The starting design was a 64-residue minibinder set against a 2'-5' RNA ligase family protein from Marivirga. Its first helix lay along target residues 122 to 129 and reached across to target P56, F57 and K58. The fourth helix and the tail following it met target M55, F140, R141 and W179. All structures and binding effects described here were computed with a model, and none was measured.

Target sequence: MKLSKKENKQESLFFIAISPVGRVQESIYEVKTTISQKYETKGAFRSPGHITLQMPFKKKENKIPAMAEALTDFSGSFSKFNIDLKNFGAFEPRVVYIQVKENPELEILQSELQKLLKQFQIFNSTYKLRGFNPHVTVAFRDLQKHQFYKLWNEYKDKSFESSFRAEGLTLFKHNGKEWEDHLFFPFIEG

Starting binder sequence: MTDLQKELLQVLSIFEDDEKFKSQFKSKFTPEDFKTEEGVLSMFKFAYGYDDGKPALFQFFPDN

Structure prediction before any mutation:
């Protein structure tokens, strides 16, 4: 008996993303560190660098195995693909991010993931209304408004250019303090 | 109930044990706001921008 009745009722907070790999993840961390030291913001360190595909949702932990099995089958139908990161953008007045270049493969992946997740009562209707805007957040949360404008004035013309191969989906789980890698669902080589 | 309204309830459940969130939410929104797309989107923006507790969610809701 692997689960107690307490564990069967326990809910946790999750989200689903693509994780940059190798040197690109280190480069993102360096950007976060530089911004943190200059503008006194640390919220972006509560998760590693990522491109969100599914915003946070609450789910009972005993429902995760079935969803994980479905995610494994789902990601097994996608090949690894290239993602290009270029320069900075902002969601005024709270968020600065690294831009993800237009990517039809990423758009298809997100659209198909939405269909799967709806079967598990996880809804994404906001994408219908606002569109899918993939990005890598490097400053948010505890960034004060006046600091945001100083940061953005410096970064709007700054160069950043990197590329990586998307290798699968990461399910992140919140541990009460920060987001941790929980499960990984690999794409096929192609 | 629409899929957008269901999604909002999904997000609000994250804060079900946060009394400060619930108090601030009730002071800003009425039940009538839930009945319109514009109201529901305002509620999303409020929930995603809420920074008093953990987790902070607003990095996930782009404003364009």
């Amino acid at each position: 008996m692997k689960l107690s009745k307490k564990e069967n009722k326990q809910e946790s907070l999750f989200f689903i993303a693509i994780s940059p790999v190798g040197r690109v993840q280190e480069s993102i961390y360096e950007v976060k560190t530089t911004i943190s030291q200059k503008y006194e913001t640390k919220g972006a360190f509560r998760s590693p660098g990522h491109i969100t595909l599914q915003m946070p949702f609450k789910k009972k932990e005993n429902k995760i195995p079935a969803m994980a099995e479905a995610l494994t089958d789902f990601s097994g139908s996608f090949s690894k693909f290239n993602i290009d990161l270029k320069n900075f953008g902002a969601f005024e007045p709270r968020v600065v991010y690294i831009q993800v270049k237009e990517n039809p493969e990423l758009e298809i992946l997100q659209s198909e993931l939405q269909k799967l997740l709806k079967q598990f009562q996880i809804f994404n209707s906001t994408y219908k209304l606002r569109g899918f805007n993939p990005h890598v957040t490097v400053a948010f949360r505890d960034l004060q408004k006046h600091q945001f404008y100083k940061l953005w004035n410096e970064y709007k013309d700054k160069s950043f250019e990197s590329s990586f191969r998307a290798e699968g989906l990461t399910l992140f789980k919140h541990n009460g303090k920060e987001w941790e890698d929980h499960l990984f669902f690999p794409f096929i080589e192609g | 109930m629409t899929d957008l309204q269901k999604e909002l309830l999904q997000v609000l459940s994250i804060f079900e044990d946060d009394e400060k969130f619930k108090s601030q939410f009730k002071s800003k929104f009425t039940p009538e706001d839930f009945k319109t797309e514009e109201g529901v989107l305002s509620m999303f923006k409020f929930a995603y921008g809420y920074d008093d507790g953990k987790p902070a969610l607003f990095q996930f809701f782009p404003d364009n």

The starting design served as the first lead. Design 1 introduced D3->I, A56->W and F61->Q. Binder D3 had formed a salt bridge with target K118, while A56 had rested on target F140 and R141, and F61 on target T126 and R130. The variant was predicted to be strongly affinity-lowering. No reliable pose emerged, so lost charge pairing, crowding and lost aromatic packing were all possible causes.

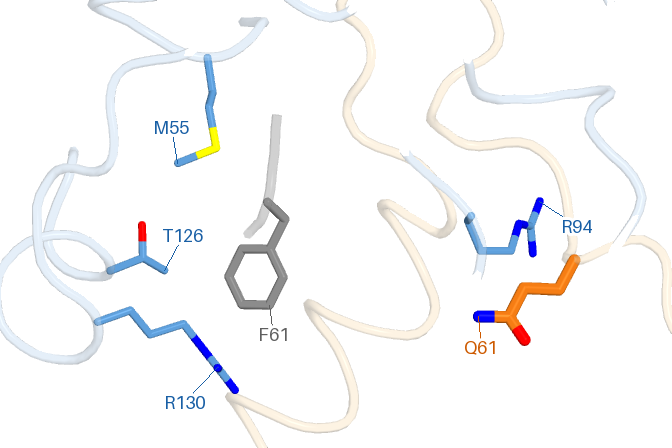
Binder F61->Q overlaid near target T126 and R130, with the old side chain gray, the new one orange and target residues blue. Throughout, dashed lines are the polar contacts of just the one model drawn; a bond that most other predictions lack is treated as absent in the text.

Design 2 combined L4->W, Q10->W and D51->T. Binder L4 had touched target S125, T126 and L129, Q10 had hydrogen-bonded to the backbone of target F123, and D51 had paired with target R141. Given these substitutions, the variant was expected to fall far short of the current lead. The model could not place it confidently, perhaps because the tryptophans crowded the first helix's contact face.

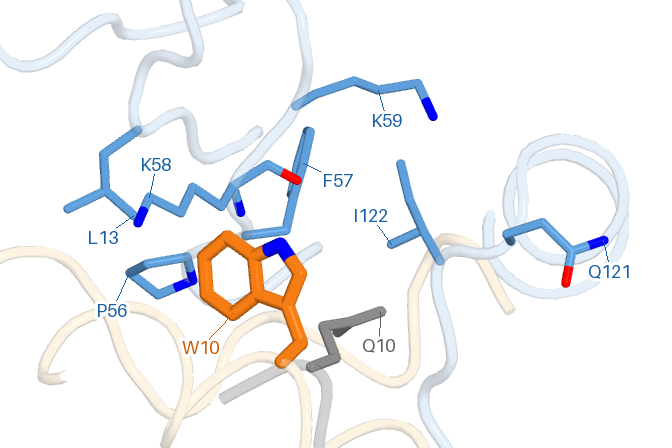
Binder Q10->W overlaid near target F57, K58 and I122.

Design 3 made K6->F and F60->M, at residues that had lain against target F123 and M55, respectively. Judged against the current lead, its predicted hold was much looser. With no dependable pose, contacts offered no explanation.

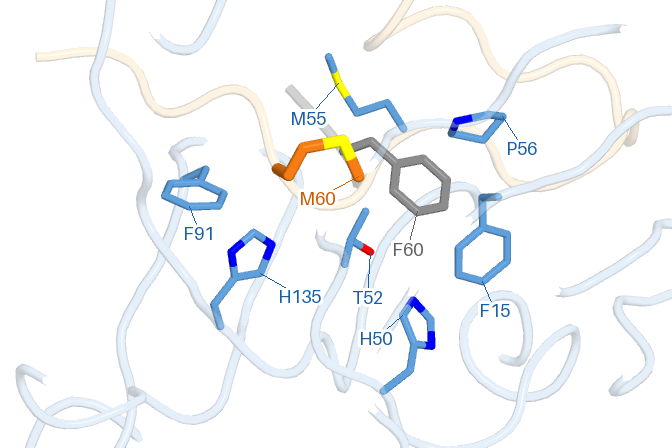
Binder F60->M near target M55, P56 and F91.

In design 4, P55->Y and L57->P changed the junction of the fourth helix and tail. Binder P55 had contacted target L13, H174 and W179, and L57 had contacted target P56. The pair produced tighter predicted binding and became the current lead. Binder Y55 only grazed target L13, but P57 kept target P56 and added W179. Moving the proline may have reshaped the junction favorably, though neither substitution was tested alone.

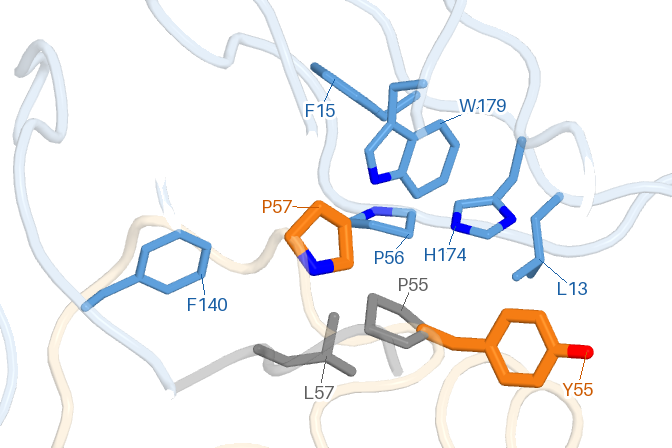
Binder P55->Y and L57->P overlaid near target L13, P56 and W179.

Design 5 tried P31->I, Q59->F and D63->P. Binder P31, in the third helix, had no lasting target contact. In the tail, Q59 had met target H135 and T137, and D63 had brushed target E92. The variant was predicted to be affinity-preserving, and the lead stood. Binder I31 stayed clear, F59 skimmed target M55 and P56, and P63 made a backbone hydrogen bond with target R130. Gains and losses may have cancelled.

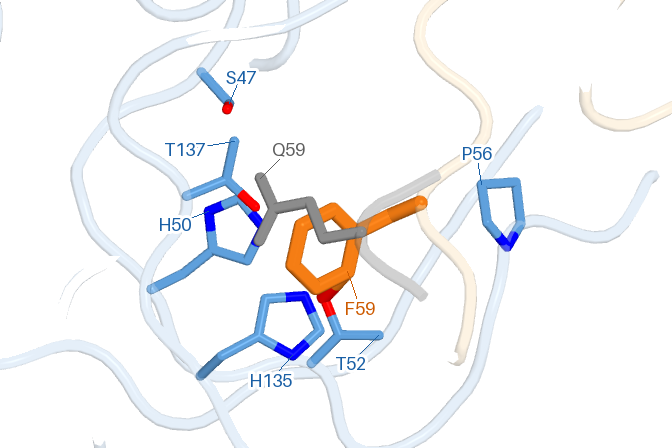
Binder Q59->F near target P56, H135 and T137.

Design 6 paired F44->L with N64->Q. Binder F44, in the fourth helix, had leaned on target T126, while terminal N64 had no regular partner. The variant was expected to roughly equal the current lead, which was kept. Binder L44 scarcely reached target S125, and Q64 settled against target F15, P56, F140 and W179. The pose had changed, however, so these contacts could not be read as simple additions.

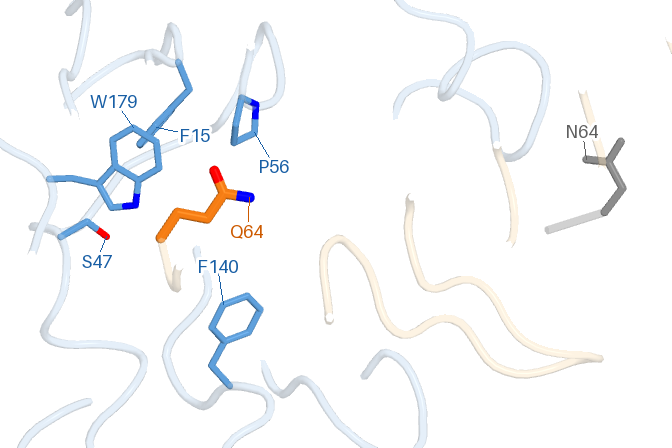
Binder N64->Q overlaid near target F15, P56, F140 and W179.

Design 7 brought together F44->L, Q59->F and F60->K. Binder F44 had rested on target T126, Q59 on target H135 and T137, and F60 only lightly on target F91. Its modelled hold was firmer, making it the current lead. Binder F59 now lay on target M55 and P56, and F58 gained target F15, while L44 and K60 made only glancing contacts. Better aromatic packing by the tail plausibly helped, although F44->L and Q59->F had each appeared earlier without a net gain.

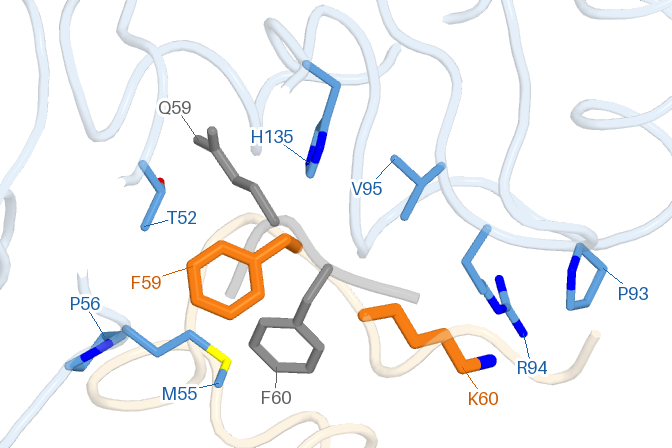
Binder Q59->F and F60->K near target M55, P56 and V95.

Design 8 made L4->M and E37->L. Binder L4 had sat against target S125 and L129, and E37, in the fourth helix, had just reached target L129. The result was far weaker predicted binding. No convincing pose was found, leaving it unclear why these nonpolar replacements fared so poorly.

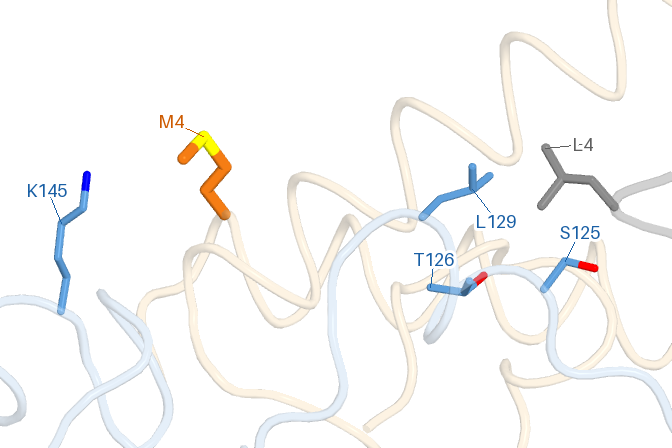
Binder L4->M overlaid near target S125, T126 and L129.

Design 9 introduced E7->H, K54->H and P57->W. Binder E7 had hydrogen-bonded to target T126 and the backbone of target S125 and T126. Binder K54 had grazed target H174, and P57 target F140. The variant was predicted to be affinity-lowering. Binder H54 brushed target R141 and W57 lay on target F140, but H7 lost the hydrogen bonds to target T126. That loss was a likely contributor, since histidine cannot reproduce a carboxylate's bonding geometry.

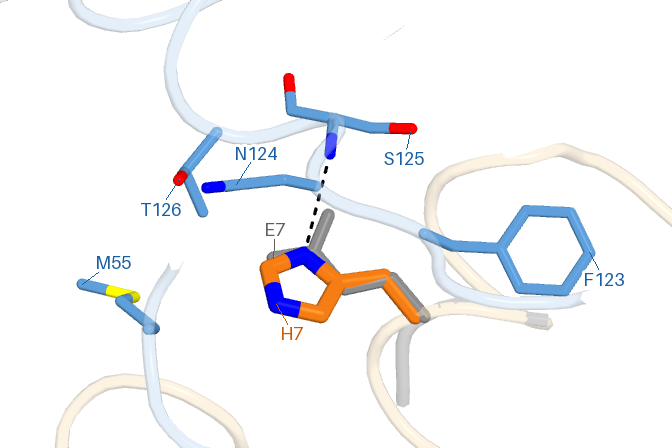
Binder E7->H near target N124, S125 and T126.

Design 10 placed D51->L and G53->R in the fourth helix, where both old residues had only faint contact with target R141. This variant was expected to surpass the current lead, and it took over. Binder L51 met target P56, and R53 lay on target F140, despite approaching the like charge of target R94. Binder Y55 also gained target H174 and a backbone hydrogen bond with target W179. The extra packing probably outweighed any repulsion.

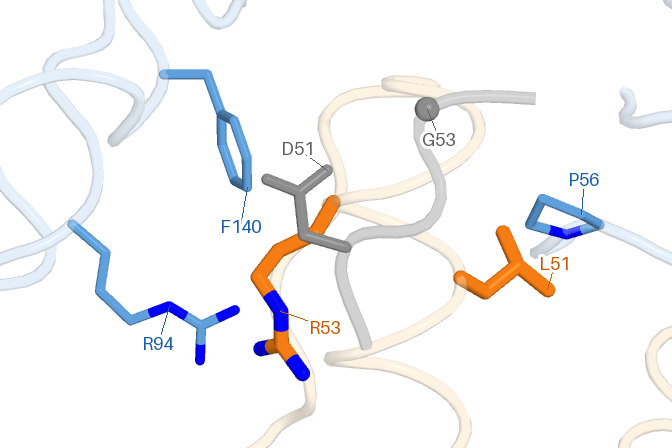
Binder D51->L and G53->R overlaid near target P56, R94 and F140.

Design 11 combined S13->Y with P57->W. Binder S13 had made a backbone hydrogen bond with target K58. Binder P57 had made one with target H50 while touching target F15, P56 and W179. The predicted hold was looser than the current lead's. Binder Y13 added a hydrogen bond to target E11, and W57 added target T52 and M55 but lost the bond to target H50. As in design 9, proline's rigidity may have been worth more than tryptophan's surface.

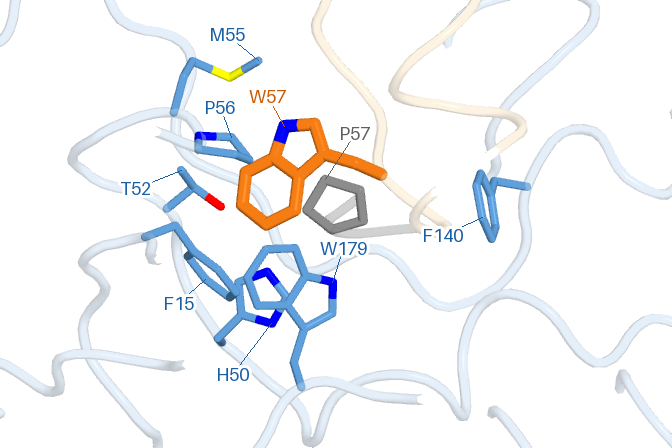
Binder P57->W near target F15, H50, M55 and W179.

Design 12 made L4->Y and Q10->L. Binder L4 had contacted target S125 and L129, while Q10 had touched target I122 and hydrogen-bonded to the backbone of target F123. Together they produced much weaker predicted binding. Binder Y4 lost target L129, and L10, lacking an amide side chain, kept target I122 but lost the hydrogen bond. Either loss could have loosened the first helix.

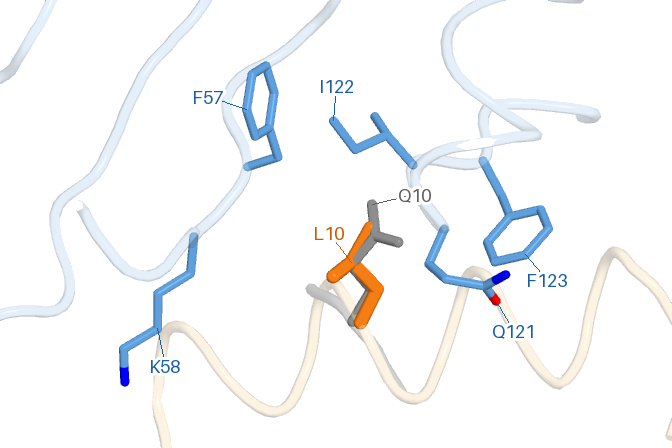
Binder Q10->L near target I122 and F123.

Design 13 tried L4->I and E7->A, replacing the leucine beside target L129 and the glutamate bonded to target S125 and T126. The variant was predicted to be strongly affinity-lowering. Its pose was unresolved, but alanine's side chain cannot hydrogen-bond, so the result was consistent with design 9.

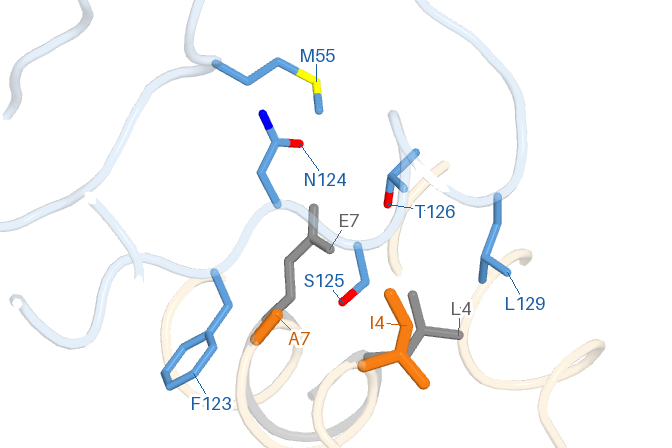
Binder L4->I and E7->A overlaid near target S125, T126 and L129.

Design 14 paired Q10->K with D63->Y. Binder Q10 had bonded to the backbone of target F123, and D63 had skimmed target R130. The variant was expected to fall far below the current lead. Binder Y63 lay against target R130 and K10 against target Q121 and F123, but the hydrogen bond at position 10 vanished, as did those from binder E7 to target T126. This suggested that the glutamine helped align the helix.

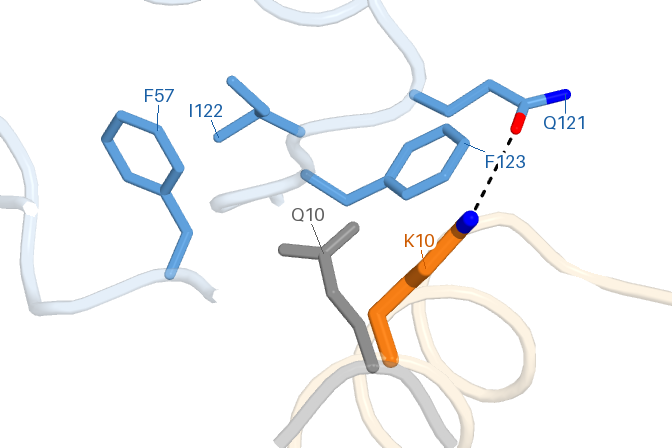
Binder Q10->K near target Q121, I122 and F123.

Design 15 changed the tail with A56->G and D63->P. Binder A56 had rested on target R46, and D63 had lightly touched target R130. Its predicted hold was firmer than the current lead's, so both substitutions were kept. Binder G56 brushed target G43 and R46, P63 settled on target F91, and R53 gained a backbone hydrogen bond with target R46. Glycine's flexibility may have let the tail reseat, since D63->P had brought no net gain in design 5's setting.

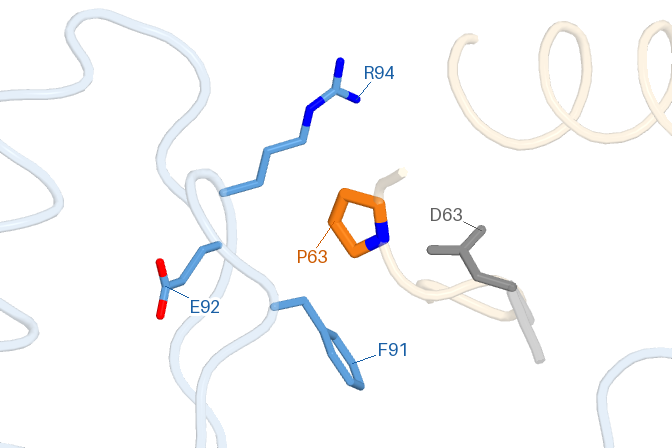
Binder D63->P overlaid near target F91, E92 and R94.

Design 15 was the best overall, with a confidently modelled interface and far stronger predicted binding than the start. It carried F44->L, D51->L, G53->R, P55->Y, A56->G, L57->P, Q59->F, F60->K and D63->P.

Final binder sequence: MTDLQKELLQVLSIFEDDEKFKSQFKSKFTPEDFKTEEGVLSMLKFAYGYLDRKYGPFFKFPPN

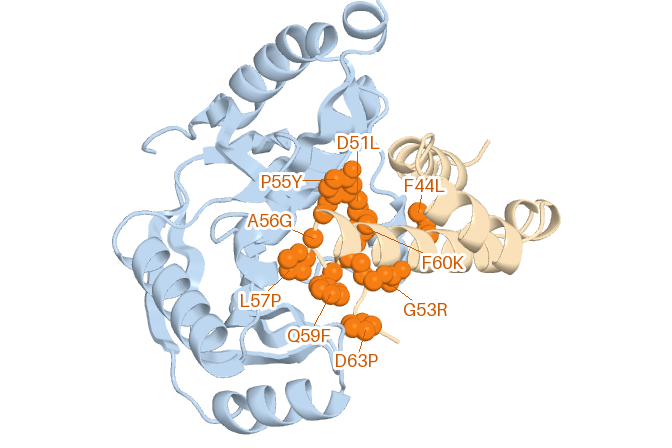
The final complex, with the target pale blue, the binder pale orange and side chains differing from the start as orange spheres.

The predictions favored keeping the first helix intact. Binder D3 supplied an acid for target K118, L4 a leucine against target L129, E7 a carboxylate for target S125 and T126, and Q10 an amide for the backbone of target F123. Every design that altered this helix fared worse, although each carried several substitutions.

In the fourth helix and tail, the predictions favored nonpolar packing and a well-shaped backbone. Binder L51 covered target P56, Y55 met target H174 and W179, and P57, following a glycine, lay on target F140. Aromatic F58 engaged target F15, M55 and W179, while F59 and P63 met target F91. Polar K60 hydrogen-bonded to target N124 and T126. The substitutions to avoid, by these predictions, were tryptophan at binder position 57, replacements for L4, and anything that gave up the hydrogen bonds of E7 or Q10.